# Fitting a minibinder to a Streptomyces endonuclease domain-containing protein

The binder covered a mixed surface on its target, an endonuclease domain-containing protein from Streptomyces. A helix presented isoleucine and valine side chains at the centre, while polar and charged residues lay around them, many in loops. All structures and binding effects described here were computed, not measured.

Target sequence: MTAPACHSWPYLRAVPLPGQDPVDLLVTWQANRCAACGHPSPGDLVADHCHQSGLLRGLLCGICNTVEGTAPPRHPRWLHYRTLTPALILGVHLRYNRAVRRRLSAALAHPVPHGSPA

Starting binder, 74 residues: MTEEEIERLIQKFIEMLKQGVSSEEIKSQLRAVGIDPDIVDELFRDLEKIPDPEGRQHLMRIVLEVELAKLAAQ

Computed backbone of the complex, before any changes:
């Protein structure tokens, strides 16, 4: 069974709690899984963002980030990813800047397994 | 290169993974098709982190879909 992309993951823990940090929500929901290939990538996830809007999309493993960035513009897999990213699924709207990058790095250093309380 | 030829190559490389062909042989053939050696090396570093065969096959497909489409567009 191949690990599916994030648009097929269960949403049971996607509902934000009041006051929940959106970075913690995203990192907890992804549970060290790459949003594109679905495989655990602890320590190796990198942030993906939309260059047009500057908004954070989600976390990808190294190779998926590389191929997403160079994929032909209309490639169906990557169009689908961009319409159903972790940020869109969770309602997270964060501009990818130095503060968000530092916060992501800190949150990823203390990963929480999928299904654990945030 | 046509979409049919791209799919045939993807299936070839997935079958090599299934048959346990060495990483070095698979990398060599990927480079020979014209895929950037740096991408081939990055792919195999990430494949090593995936313990299940179906997951490795899935990642191979994801990457080759892009890389072969790029070659076809040249």
């Amino acid at each position: 069974m191949t690990a599916p992309a994030c648009h097929s993951w269960p949403y049971l823990r996607a509902v934000p709690l009041p006051g929940q940090d959106p970075v913690d929500l995203l990192v907890t929901w992804q549970a060290n899984r790459c949003a594109a290939c679905g495989h655990p990538s602890p320590g190796d996830l990198v942030a993906d963002h939309c260059h047009q809007s500057g908004l954070l999309r989600g976390l990808l493993c190294g190779i998926c980030n590389t191929v997403e960035g160079t994929a032909p513009p209309r490639h169906p897999r990557w169009l689908h990813y961009r319409t159903l990213t972790p940020a869109l699924i969770l309602g997270v709207h964060l501009r990818y800047n130095r503060a968000v990058r530092r916060r992501l790095s800190a949150a990823l250093a203390h990963p929480v397994p999928h299904g654990s309380p945030a | 290169m046509t979409e049919e030829e791209i799919e045939r190559l993807i299936q070839k490389f997935i079958e090599m993974l299934k048959q346990g062909v060495s990483s070095e042989e698979i990398k060599s053939q990927l480079r020979a098709v014209g895929i950037d050696p740096d991408i081939v090396d990055e792919l195999f570093r990430d494949l090593e982190k995936i313990p299940d065969p179906e997951g490795r096959q899935h990642l191979m497909r994801i990457v080759l879909e892009v890389e072969l489409a790029k070659l076809a567009a040249q």

The binder faced the target with its third and fourth helices. Its Leu59, Ile62, Val63 and Val66 covered a patch including the target's Cys37, Ile63 and Val67. At the edges, binder Lys49 and Glu65 formed salt bridges with target Asp44 and Arg77, respectively. Each variant was made from the running best and compared with it.

## A73E

A73E was predicted to bind better and became the running best. Ala73, near the end of the binder's fourth helix, had no steady contact, whereas glutamate rested against the target's Pro72. The longer side chain probably extended the interface by reaching the proline ring.

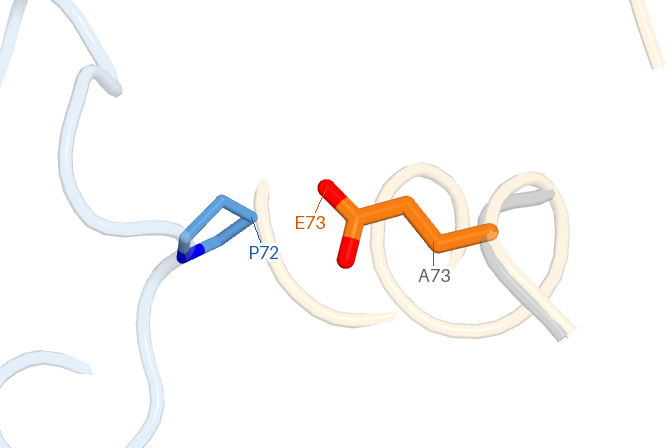
A73E near target Pro72, with the old side chain gray, the new one orange and target residues blue, as in every close-up. Each close-up shows one of several predicted models, with close polar atoms joined by dashes; the discussion ignores those that don't recur across predictions.

## I39L/E65M

I39L/E65M ranked far worse, with no reliable binding pose. Binder Ile39 had only grazed target Ile63 and Thr66, but Glu65 had lain against His75 and paired with Arg77. Uncharged methionine cannot form that salt bridge, a plausible cost, although neither mutation was tested alone.

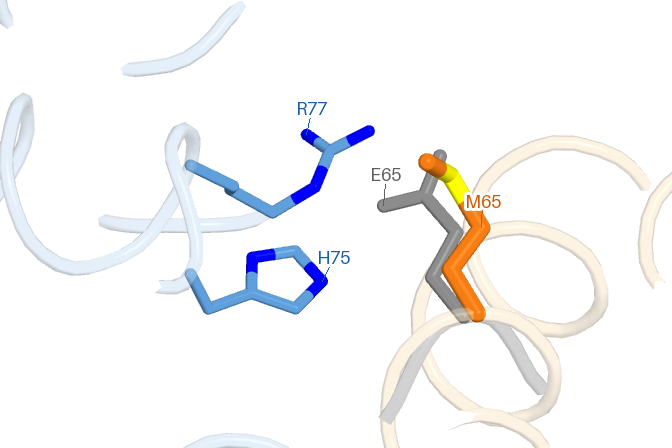
E65M overlaid on the earlier design's pose, with target His75 and Arg77.

## E67A

Predicted affinity fell sharply with E67A, and the binder could not be placed with confidence. Glu67, in the fourth helix, had only brushed target Val67 and Thr70, so its contacts did not explain the loss.

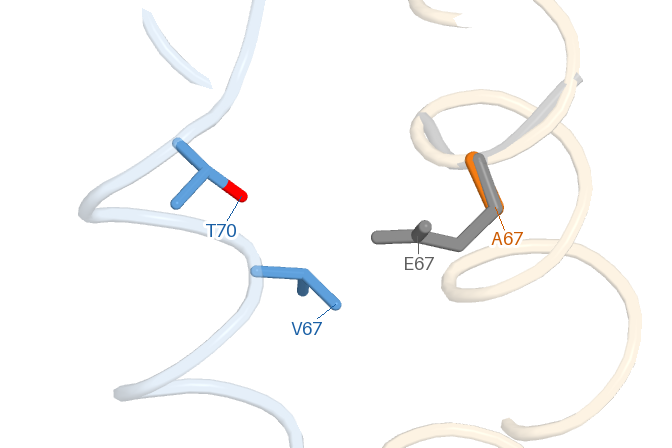
E67A overlaid on the earlier design's pose, with target Val67 and Thr70.

## E65P/A69I

E65P/A69I was expected to be a much weaker binder and gave no dependable pose. Proline removed the charge facing target Arg77 and may have distorted the fourth helix, since it lacks a backbone amide hydrogen. Isoleucine also added bulk where binder Ala69 had skimmed target Pro72. Either could have contributed.

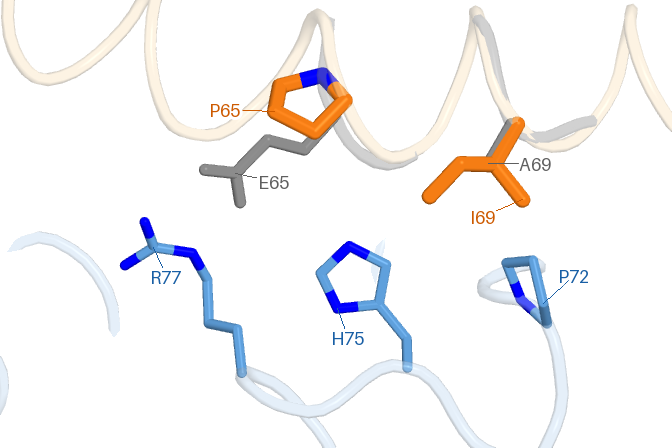
E65P/A69I overlaid on the earlier design's pose, with target Pro72, His75 and Arg77.

## E67K

E67K was predicted to be very harmful, leaving the pose uncertain. Both a small neutral residue and a long positive one had now fared badly here. The binder's Glu67 may therefore have mattered for its negative charge, despite its faint contact with target Val67 and Thr70.

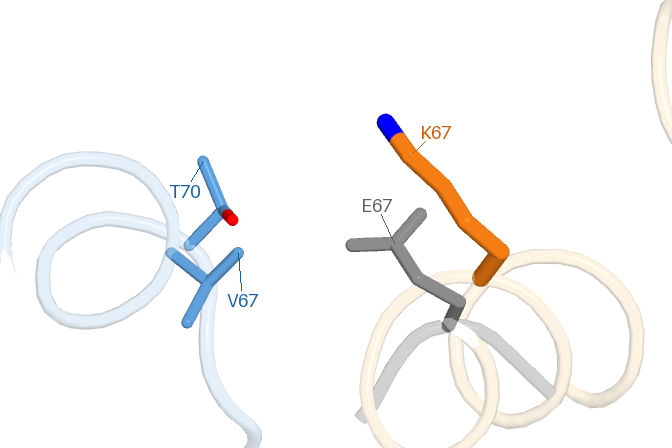
E67K with target Val67 and Thr70.

## K49I/L59F

K49I/L59F ranked far worse and yielded no trustworthy complex. Isoleucine gave up the binder's salt bridge to target Asp44, while phenylalanine put a rigid ring where Leu59 had fitted against target Cys37 and Ile63. Lost charge pairing, crowding or both could have been responsible.

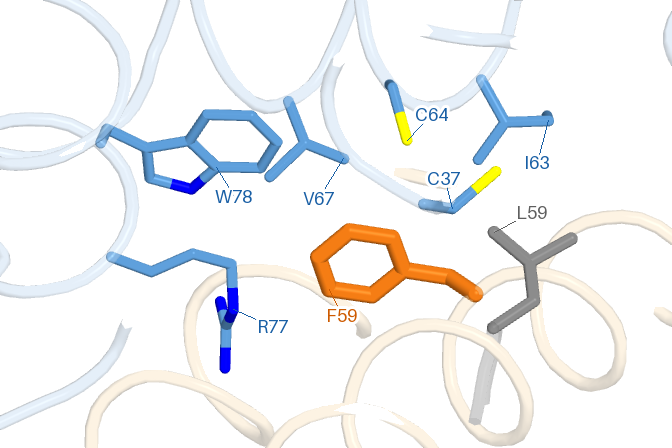
L59F among target residues including Cys37, Ile63 and Val67.

## D46E

Predicted affinity rose greatly with D46E, which was carried forward. Asp46, in the third helix, had touched target Ile63 and hydrogen-bonded to its backbone. Glutamate bonded to target Ser41 instead and lay against both Cys61 and Ile63. Binder Lys49 also gained a hydrogen bond to Ser41, and Glu54 one to the target's Thr2 backbone. One extra methylene apparently let the same charge reach a better partner.

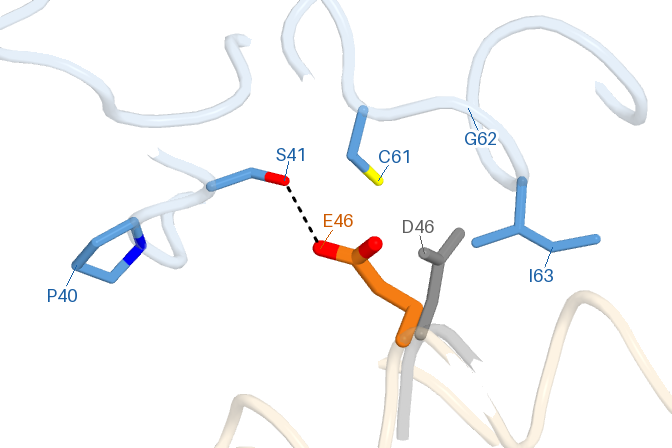
D46E with target Ser41, Cys61 and Ile63.

## D52Y

D52Y was predicted to bind worse. Asp52, in the loop between the binder's third and fourth helices, had lightly touched target Met1 and His39. Tyrosine found no steady contact, and binder Glu54 lost its bond to Thr2. A small polar residue may suit this loop better than an aromatic ring.

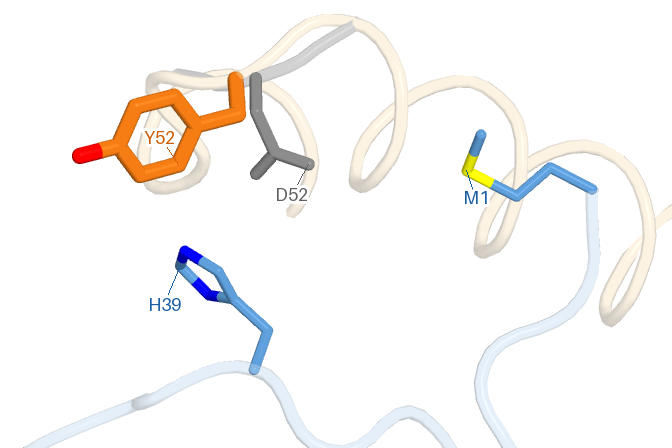
D52Y with target Met1 and His39.

## R61K

R61K ranked far worse, despite preserving the charge. Both side chains, on the fourth helix, merely grazed target Arg77. Binder Leu43 gained contact with target Ile63, while Glu54 lost its hydrogen bonds to the Met1 and Thr2 backbone. These shifts did not clearly account for so large a drop.

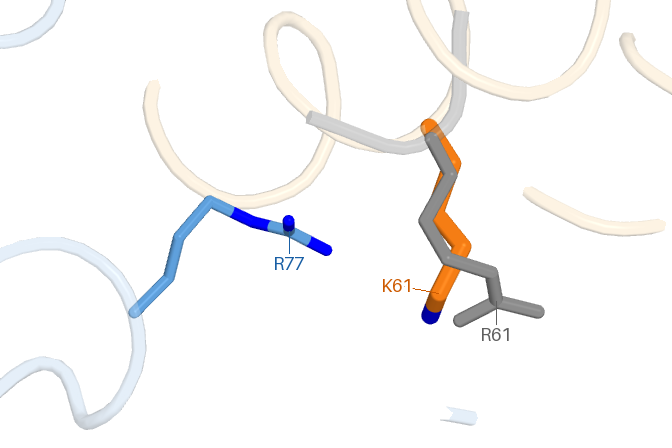
R61K with target Arg77.

## E42L/K70N

E42L/K70N left predicted affinity about the same and was not kept. Binder Glu42 had hydrogen-bonded to target Thr66 and the Ile63 backbone, whereas leucine made only nonpolar contact with Gly62 and Ile63. Asn70 bonded to the backbone of target Thr70, the residue Lys70 had engaged. Binder Leu43 settled against Ile63, but Glu73 left Pro72 and Glu54 lost its Thr2 bond. Gains and losses may have cancelled.

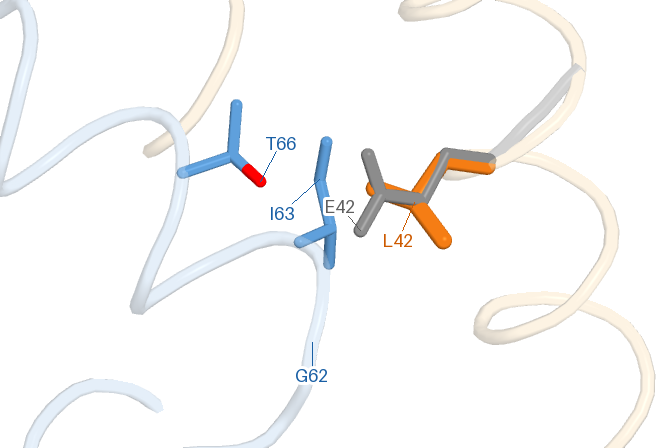
E42L with target Gly62, Ile63 and Thr66.

## E42F

With E42F, the design was expected to be a far weaker binder and had no reliable pose. Phenylalanine could not retain the hydrogen bonds to target Ile63 and Thr66, but neither could leucine in the preceding pair. The ring's bulk against the target helix was therefore the likelier problem.

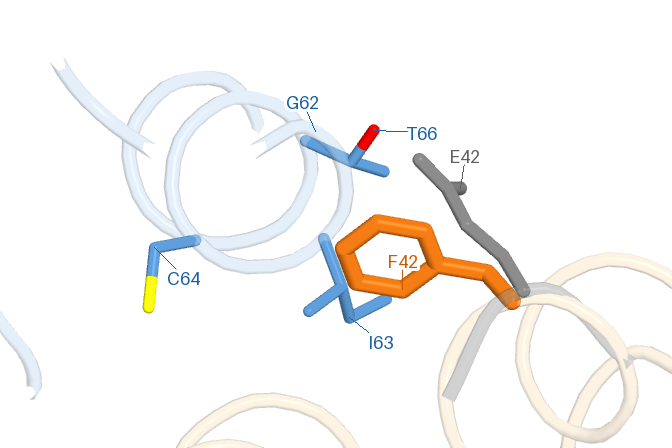
E42F overlaid on the earlier design's pose, with target Gly62, Ile63 and Thr66.

## I50L

I50L was predicted to be harmful. Both side chains leaned on target His39 from the binder's loop. Binder His58 gained a hydrogen bond to His39 and Val66 reached Trp78, but Lys49 lost its bond to Ser41 and Glu54 its bond to Thr2. The altered branching may have shifted the neighbouring residues.

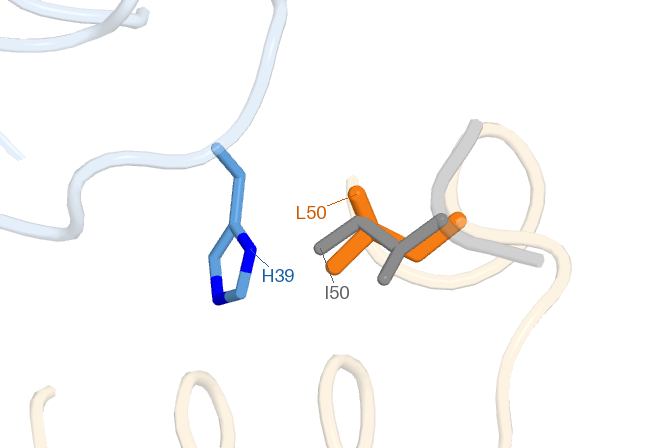
I50L with target His39.

## E65L/V66Y

Predicted affinity fell steeply for E65L/V66Y, and no convincing pose emerged. Leucine removed the salt bridge to target Arg77, while tyrosine demanded more room where binder Val66 had nestled against target Val67 and Ala71. Their effects could not be separated.

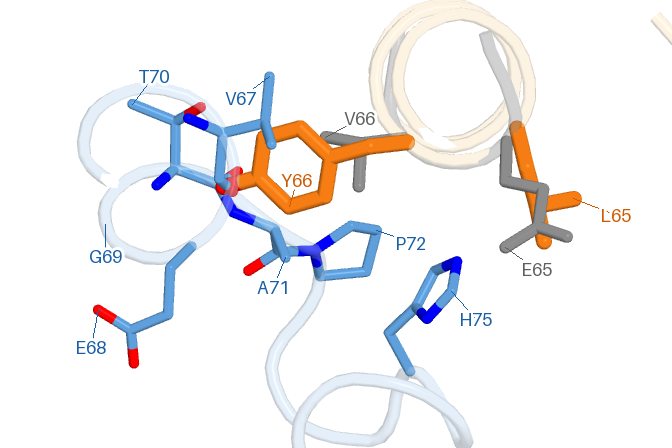
E65L/V66Y overlaid on the earlier design's pose, with target Val67, Ala71 and His75.

## E54S

E54S was predicted to be harmless, and the running best stayed. Glu54, at the start of the fourth helix, had hydrogen-bonded to the backbone of target Met1 and Thr2, whereas serine scarcely reached Met1. Those bonds thus seemed dispensable, and a poor explanation for the earlier drops.

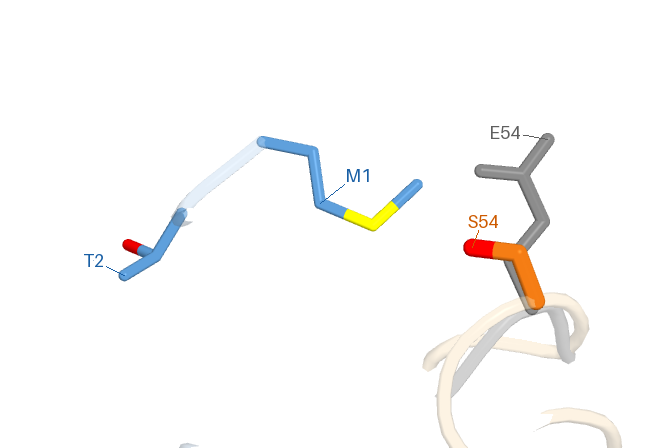
E54S with target Met1 and Thr2.

## L43F/I62S

L43F/I62S was predicted to bind much worse, with no dependable placement. Phenylalanine enlarged binder Leu43, which had just brushed target Ile63. Serine removed the hydrophobic bulk that Ile62 had set against target Cys37 and Arg77. A gap there was a plausible cause, though crowding at position 43 was also possible.

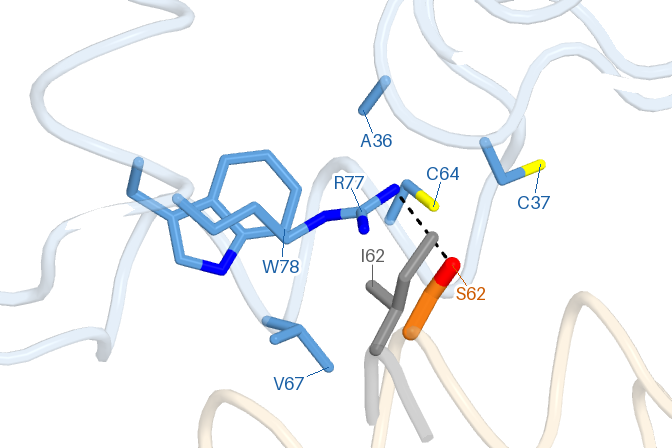
I62S among target residues including Cys37, Val67 and Arg77.

## E42Q/H58N

E42Q/H58N ranked better and became the running best. Binder Gln42 kept the Thr66 hydrogen bond and Ile63 contact, but moved its backbone bond from target Ile63 to Gly62. An amide can donate a hydrogen bond to a backbone carbonyl, which may have suited this spot. Binder His58 had rested on target Thr2 and Cys37, whereas Asn58 only skimmed Ala3 and Cys37, and Glu54 lost its backbone bonds. Neither mutation could be credited alone.

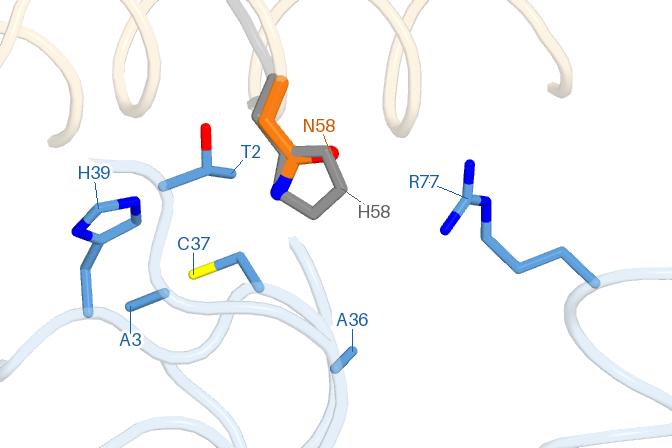
H58N with target Thr2, Ala3 and Cys37.

## V66R

V66R was predicted to be severely harmful, and the pose became unreliable. Binder Val66 had sat against target Val67 and Ala71. Arginine, like the earlier tyrosine, was probably too large and polar for this nonpolar spot.

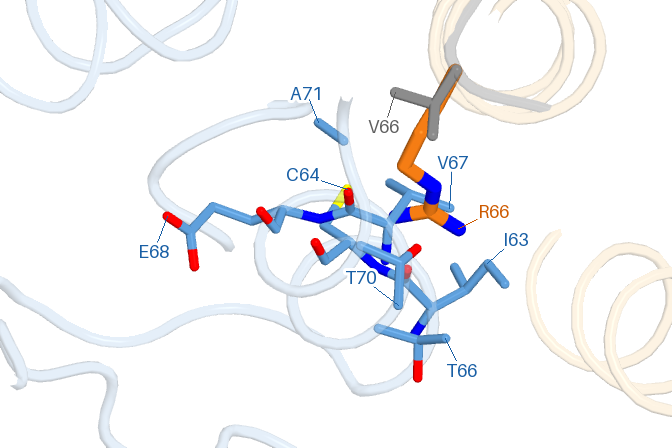
V66R overlaid on the earlier design's pose, with target Val67, Thr70 and Ala71.

## S23D

S23D ranked about the same and was not adopted. Neither residue, in the binder's second helix, made steady contact with the target. Binder Glu54 came to rest against target Thr2 without evident benefit.

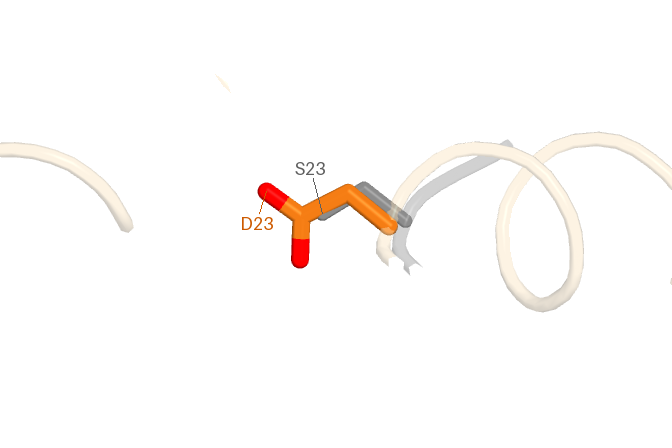
S23D, with no target residue close enough to draw.

## L68V

Predicted affinity was essentially unchanged by L68V, which was also set aside. Although it lay in the fourth helix, binder position 68 had no steady target contact with either side chain, probably explaining its tolerance.

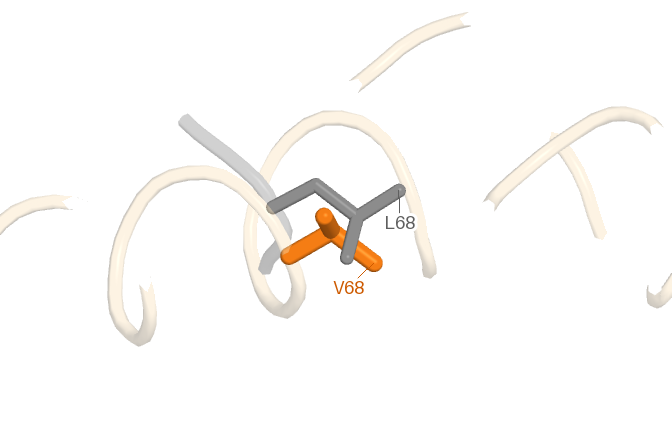
L68V, with no target residue near enough to show.

## What the target wanted

The best design combined E42Q, D46E, H58N and A73E. It ranked far better than the start, and its interface was predicted with confidence.

Final binder: MTEEEIERLIQKFIEMLKQGVSSEEIKSQLRAVGIDPDIVDQLFRELEKIPDPEGRQNLMRIVLEVELAKLAEQ

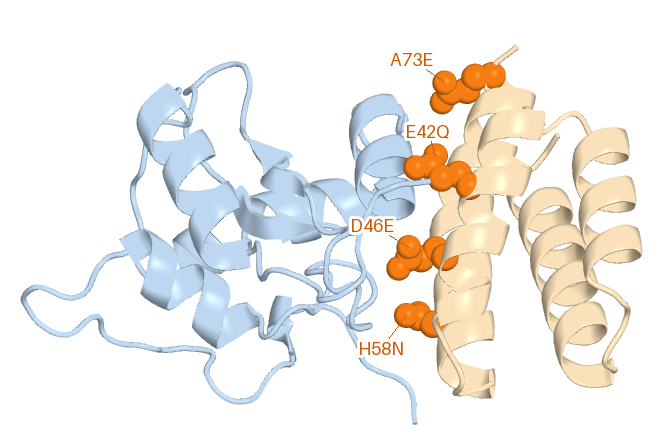
The final complex, with the target pale blue, the binder pale orange and the mutated side chains as orange spheres.

The predictions favored keeping aliphatic side chains at binder positions 59, 62, 63 and 66, over target Cys37, Ile63, Val67 and Ala71, although only position 66 was mutated alone. Against target His39, isoleucine was preferred to leucine at binder position 50.

Around that centre, they favored polar side chains with the right reach. The clearest case was binder Glu46, bonded to target Ser41. Binder Glu73 also helped, and Gln42 did well together with Asn58. The best design retained Lys70 against target Thr70, Lys49 paired with Asp44, and Glu65 paired with Arg77. Every variant that removed either salt bridge ranked far worse, though each carried a second mutation.

The predictions argued against aromatic rings at binder positions 42 and 52, and against large polar residues at 66. They also favored leaving the binder's Arg61 and Glu67 in place, as both were sensitive to mutation despite making little contact with the target.